Reading mutations in a minibinder against a LexA family protein

The target is a LexA family protein from Sphingomonadales, possibly a single domain of it: MATILPIVGNLSSAVVCPTGYLPRYSPLAQRCSMSNRIRQLRDHQGLSRKALAEMAGTTANQLVKLENGDRRLSDHWAERLAGPLGVQPYELMLPEGVPQALRMVPMLGSVACGNWKEAVQVANRHVPTIFGGRNAFALEPDGDSMDKLLPQGGYIVVDPDQLALESGKAFVVMNGDGEATAKVYRADPPRLEPASNNPAHVAMLIGETPFTVIGRIVGVMSAV

The starting binder is: QFVEYEQDDKKIKSLEDVGKSMDELKKKYAKEAEELKKEGYEVFAFFKPIDDNRVRLYLVAVK

Predicted starting complex, target first:
Amino acid sequence: MATILPIVGNLSSAVVCPTGYLPRYSPLAQRCSMSNRIRQLRDHQGLSRKALAEMAGTTANQLVKLENGDRRLSDHWAERLAGPLGVQPYELMLPEGVPQALRMVPMLGSVACGNWKEAVQVANRHVPTIFGGRNAFALEPDGDSMDKLLPQGGYIVVDPDQLALESGKAFVVMNGDGEATAKVYRADPPRLEPASNNPAHVAMLIGETPFTVIGRIVGVMSAV
Amino acid sequence: QFVEYEQDDKKIKSLEDVGKSMDELKKKYAKEAEELKKEGYEVFAFFKPIDDNRVRLYLVAVK
Repeated sequence: MATILPIVGNLSSAVVCPTGYLPRYSPLAQRCSMSNRIRQLRDHQGLSRKALAEMAGTTANQLVKLENGDRRLSDHWAERLAGPLGVQPYELMLPEGVPQALRMVPMLGSVACGNWKEAVQVANRHVPTIFGGRNAFALEPDGDSMDKLLPQGGYIVVDPDQLALESGKAFVVMNGDGEATAKVYRADPPRLEPASNNPAHVAMLIGETPFTVIGRIVGVMSAV
Repeated sequence: QFVEYEQDDKKIKSLEDVGKSMDELKKKYAKEAEELKKEGYEVFAFFKPIDDNRVRLYLVAVK
């Protein structure tokens, strides 16, 4: 199993590099990884999920579950996917939390993100992220619905391809009001807790009120 | 584009600690961030949850 690499010099000793993230032996560099790298590596190779599934002897639905975390990336799965992705199995299992390459994503409002596929086509502002898949977008909250995450402003990065609820993780959900809010899923009892200090935002017990999961919150960002 | 970053793992008790931790990171590197801004960079702070009790913080400069 790969060990989480140590960070990473401080910014005062930093050297600017001309490309994204460097290997760990640079004063600036941090080794990049996620909980698994299937989506990143598949996108790099220009492969659809269907194409990768055929090469690995599985289904596109199974790959969605692996990429989204709905199914754990076991040693068996890593071995089946490594060849088609041009890597060794351990490279798929690198620790989560190492930054991806920097990229720009569209910024959406809390209403527009309920229809994010259409909203990204007309977005007029883009912001940087080091997290999320190719469909990730940024959400600038409207009002105080997410002020526990953004007490002094900023934006969240939402990955709409990660829809599986996992205890302790934060998600953007859309309720009957037509406005997206941030919630933290808790399993016992199954519920969505608000990410807001405003008591008007209440917990939602699973199964009592209809809602739509828009995506997982994979990062929070603010300008310095 | 150029990217520089610093990373630190913080233990948190609640989501409210994320904002405070990001503010502490910004203050710790404020002088360096200001120098990079004079060179044309934008500077950002990011966080990513690691597990239920820890977040990872990043400071990133982009030109």

All structures here are modelled, and every effect on binding is a prediction drawn from them rather than a measurement.

Problem: The starting binder has no reliable pose, so its Glu4 and Phe46 have no known partners. Would a variant with Glu4Val and Phe46Met lose its predicted grip on the target?

Solution: No, its predicted grip tightens, and it becomes the baseline. Met46, on the binder's third strand, rests against target Ile130, Phe131 and Met221, while Val4 grazes target Val15. Covering that hydrophobic patch may help, but neither mutation is tested alone.

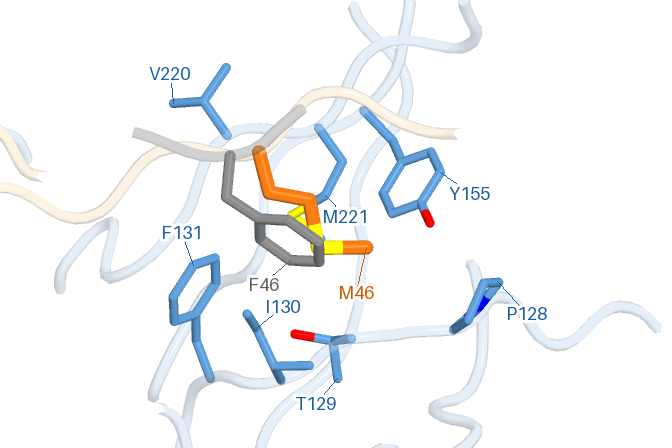
Phe46Met near target Ile130, Phe131 and Met221, with the old side chain gray, the new one orange and target residues blue. Only one of the repeated predictions is pictured each time, with dashes for its possible hydrogen bonds; a bond that most other predictions lack is treated as absent in the text.

Problem: Binder Phe47 lies against target Val220 and shares a backbone hydrogen bond with it, while fourth-strand Arg56 brushes target Gly97. Up, down or flat: predicted binding after Phe47His and Arg56Met?

Solution: Flat, so the baseline stays. The pose shifts, yet both replacements keep those contacts, probably because a backbone bond needs no particular side chain and position 56 contributes little.

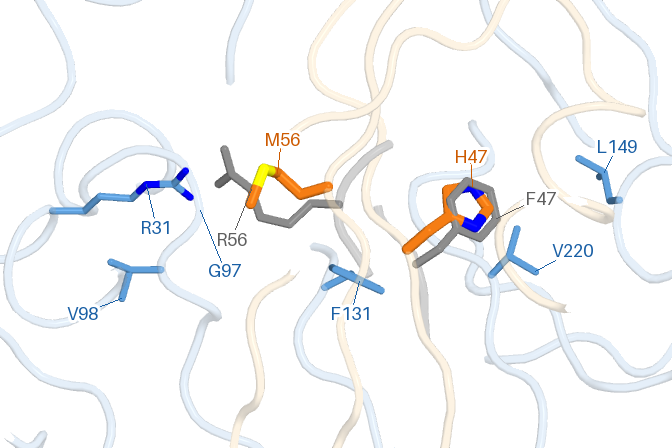
Phe47His and Arg56Met with target Val220 and Gly97.

Problem: Binder Gln1 has no lasting contact, and second-strand Leu15 touches target Lys148, Leu149, Val184 and Ala195. Binder Met46 and Tyr58 share target Ile130 and Phe131. Do Gln1Met, Leu15Tyr, Met46Leu and Tyr58Trp improve predicted affinity?

Solution: No, predicted affinity drops sharply, and the variant is discarded. No reliable pose remains. Larger rings and a branched leucine may fit these surfaces poorly, though no single mutation can be blamed.

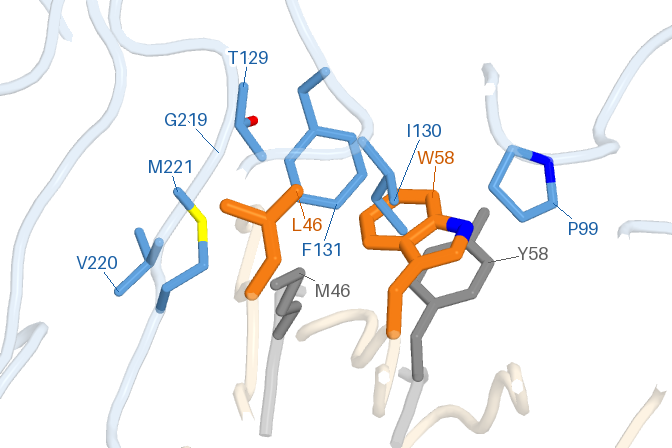
Met46Leu and Tyr58Trp, laid onto the earlier pose, near target Ile130, Phe131 and Met221.

Problem: Binder Glu6 has no stable partner, Glu16 touches target Lys148, Ala45 bonds backbone to backbone with target Ser222, and Met46 covers the hydrophobic patch. Can Glu6Gln, Glu16Ala, Ala45Phe and Met46Phe be regarded as beneficial?

Solution: Yes, they are predicted to help, and all enter the baseline. Phe46 extends its reach to target Leu102, Pro128 and Thr129, and Phe45 keeps the backbone bond while adding target Val224. Ala16 still meets target Lys148, and Gln6 skims target Ile7. In the shifted pose, binder Asp52 forms a salt bridge with target Arg186, while binder Leu15 loses packing. Broader aromatic coverage plausibly contributes to the shared gain.

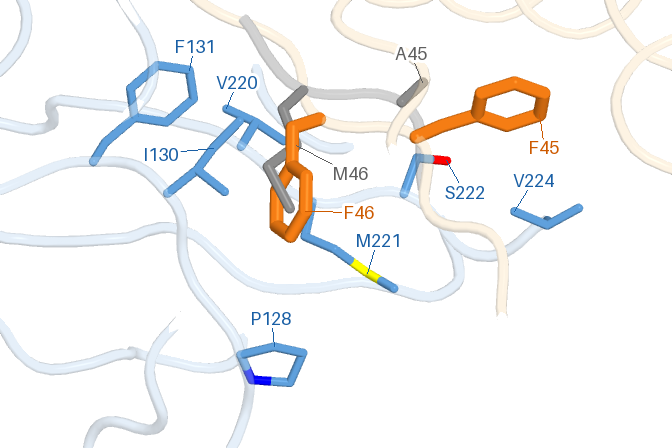
Met46Phe and Ala45Phe with target Pro128, Ile130, Phe131, Met221 and Val224.

Problem: Neither Glu34 in the binder's helix nor Pro49 in its third strand holds a target contact. Judge the variant with Glu34Lys and Pro49His: does predicted binding drop?

Solution: No, it climbs in the model, and both are kept. Neither new residue makes a lasting contact, although binder Phe47 gains packing against target Val220. Removing proline, which lacks a backbone hydrogen-bond donor, might settle the strand.

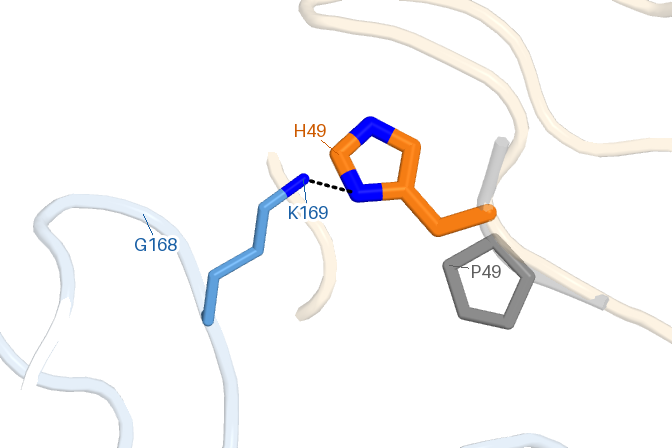
Pro49His near target Gly168 and Lys169, with the old binder laid onto the new pose.

Problem: Binder Gln1 and Glu32 have no stable partners, Val3 grazes target Cys17, and Lys48 leans on target Phe131. Would Gln1Asp, Val3Ser, Glu32Val and Lys48Gln loosen the predicted grip?

Solution: Yes, the predicted grip loosens, so the baseline stands. Gln48 keeps target Phe131 and hydrogen-bonds to the backbone of target Glu96; the other replacements find no partner. However, binder Lys26 loses its hydrogen bonds to target Ser222 and Ala223, and binder Phe46 leaves target Leu102. These losses may outweigh the gains.

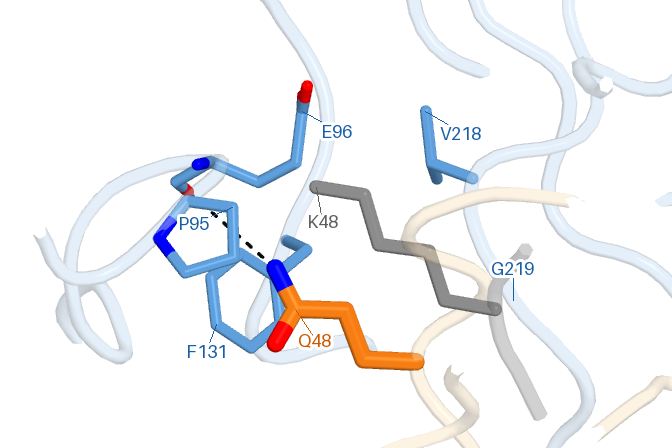
Lys48Gln with target Glu96 and Phe131.

Problem: Binder Gln1 remains unpartnered, while helical Lys26 hydrogen-bonds to target Ser222 and the backbone of target Ala223. Up, down or flat: predicted binding after Gln1Met and Lys26Met?

Solution: Down, and both are dropped. Met1 finds no partner, and Met26 settles against target Pro151 and Ser222 without hydrogen bonds. Losing lysine's amino group is the likelier cause, despite new contacts from neighboring helix residues.

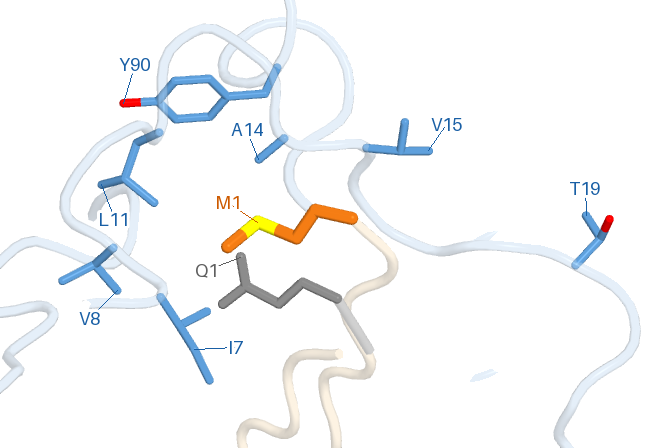
Gln1Met with target Ile7, Val15, Thr19 and Tyr90.

Problem: Binder Glu32 is unpartnered, Phe46 spans the hydrophobic patch, Lys48 touches target Phe131, and Arg56 brushes target Gly97. Do Glu32Tyr, Phe46Tyr, Lys48Phe and Arg56His improve predicted affinity?

Solution: No, predicted affinity falls steeply, leaving the baseline in place. Tyr46 gains target Gly219 but loses Leu102, Pro128 and Thr129. Tyr32 meets target Ile7, Phe48 keeps target Phe131, and His56 loses contact. Tyrosine's hydroxyl may suit the greasy patch poorly, but binder Lys26 and Tyr58 also lose contacts, so the cause is uncertain.

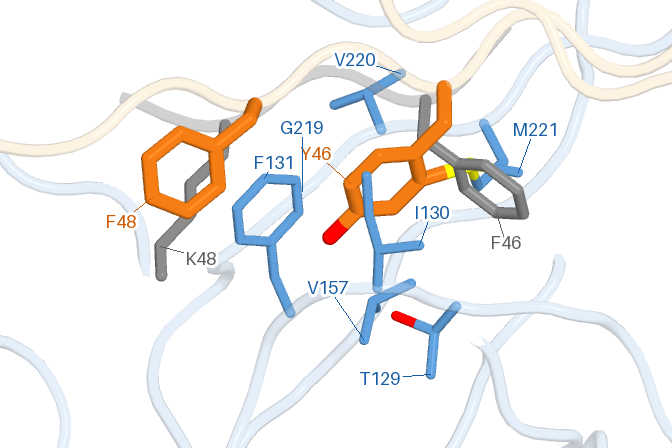
Phe46Tyr and Lys48Phe with target Ile130, Phe131, Gly219 and Met221.

Problem: Gln1, at the binder's tip, has no lasting target contact. Can Gln1Asn be regarded as beneficial?

Solution: No, it is predicted to be inconsequential and is not kept. Asn1 is equally unpartnered, so shortening this amide probably matters little.

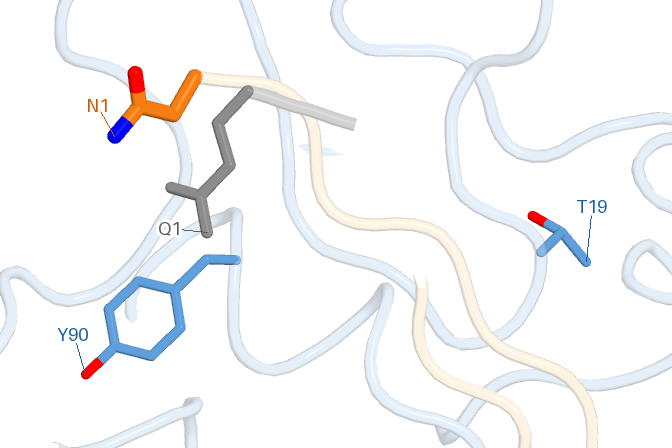
Gln1Asn with target Thr19 and Tyr90.

Problem: Binder Gln6, on the first strand, and Lys28, on the helix, lack stable partners. Judge Gln6His with Lys28Asp: does predicted binding drop?

Solution: Yes, it drops in the model, and the baseline stays. His6 merely grazes target Val16, and Asp28 finds no partner. The pose shifts, adding contacts elsewhere but parting binder Phe46 from target Leu102. The effect may be indirect, perhaps because aspartate favors helices less than lysine does.

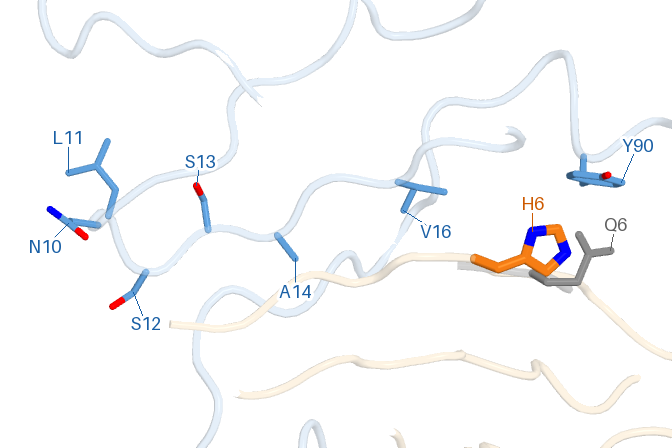
Gln6His with target Ala14 and Val16.

Problem: Ser14, on the binder's second strand, makes no lasting contact. Would the Ser14Arg variant lose its predicted grip?

Solution: No, its predicted grip tightens, making it the baseline. Arg14 only brushes target Leu94 and Val98, but binder Gln7 gains a hydrogen bond to the backbone of target Leu102. The benefit may come from the adjusted pose more than from arginine's own contacts.

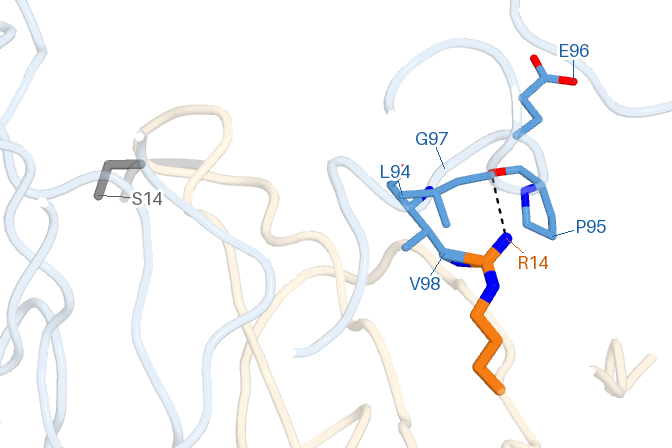
Ser14Arg near target Leu94 and Val98, with the old binder laid onto the new pose.

Problem: Binder Tyr5 is unpartnered, Phe45 bonds to the backbone of target Ser222, Phe47 bonds to that of target Val220 and touches both, and Lys48 meets target Phe131. Up, down or flat: predicted binding after Tyr5Trp, Phe45Ile, Phe47Val and Lys48Trp?

Solution: Flat, so none is kept. Both backbone bonds survive. Ile45 touches target Val224, Trp48 adds target Gly86, Val87 and Gln88, and Trp5 reaches target Pro99. Meanwhile, Val47 loses target Ser222 and binder Tyr58 loses target Pro99, so gains and losses may cancel.

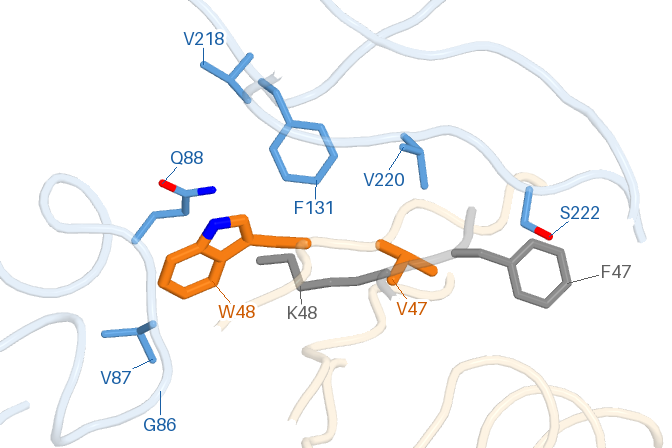
Lys48Trp and Phe47Val with target Val87, Gln88, Phe131 and Val220.

Problem: Met22, in the binder's helix, rests on target Pro151. Does Met22Ile improve predicted affinity?

Solution: No, predicted affinity is steady, and Met22 stays. Ile22 meets the same proline, suggesting that either hydrophobic shape serves.

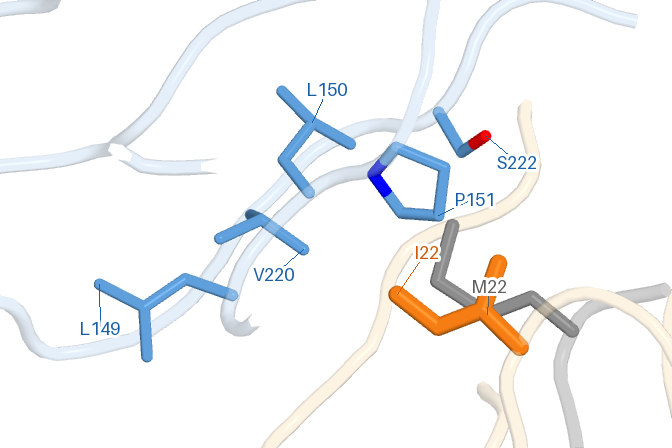
Met22Ile with target Leu149, Leu150 and Pro151.

Problem: Binder Gln7 hydrogen-bonds to the backbone of target Leu102. Binder Phe47 pairs with target Val220 and also touches Ser222. Can Gln7Glu and Phe47His be regarded as beneficial?

Solution: No, they are predicted to be strongly detrimental and are discarded. Glu7 loses the bond, only skimming target Ala101 and Leu102. His47 keeps target Val220 but loses Ser222, and binder Met22, Lys26 and His49 shed contacts. Since His47 was tolerated earlier, suspicion falls on glutamate, which lacks glutamine's hydrogen-bond donor, although the baseline has changed since then.

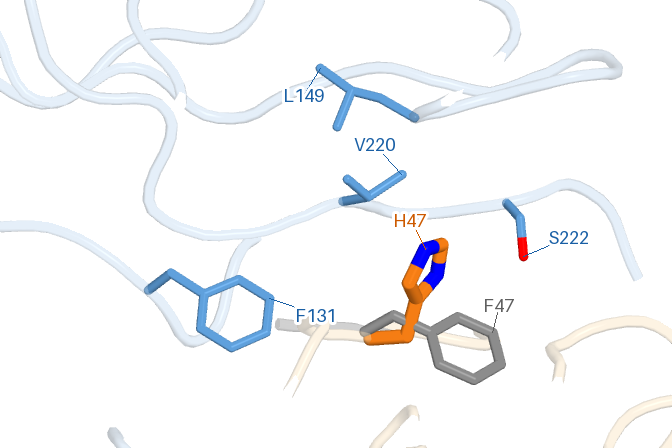
Phe47His with target Leu149, Val220 and Ser222.

Problem: First-strand Val3 now has no stable target contact. Judge the Val3Ser variant: does predicted binding drop?

Solution: No, it holds steady in the model, and the baseline is unchanged. Ser3 is also unpartnered, which probably explains the indifference.

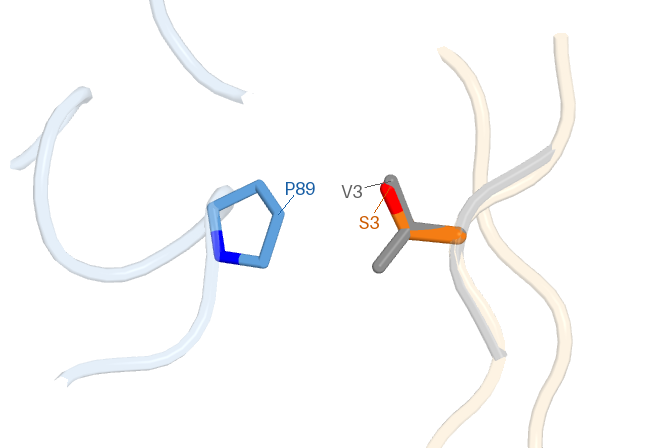
Val3Ser near target Pro89, with the old binder laid onto the new pose.

The best design overall is the Ser14Arg variant, which has a confidently modelled interface and is predicted to bind far better than the start: QFVVYQQDDKKIKRLADVGKSMDELKKKYAKEAKELKKEGYEVFFFFKHIDDNRVRLYLVAVK

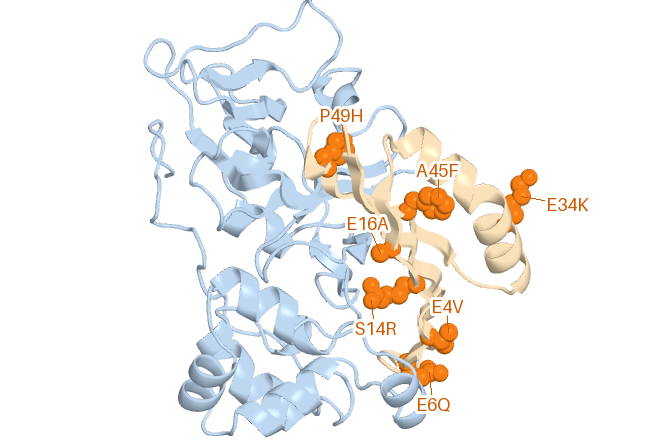
The final complex, with the target pale blue, the binder pale orange and side chains that differ from the start as orange spheres.

The predictions favor a binder strand whose positions 45 and 47 pair with the backbone of target Ser222 and Val220, with some latitude in their side chains. They favor phenylalanine at binder position 46, covering the patch around target Ile130, Phe131 and Met221, flanked by binder Phe44, Lys48 and Tyr58. Binder position 22 accepts methionine or isoleucine against target Pro151.

Around that core, the models favor hydrogen-bond donors at binder Gln7 and Lys26, and the acidic binder Asp52 opposite target Arg186. They argue against mutations that cost these hydrogen bonds or shrink the reach of Phe46, even indirectly. Extra bulk or new peripheral contacts do not by themselves ensure better predicted binding.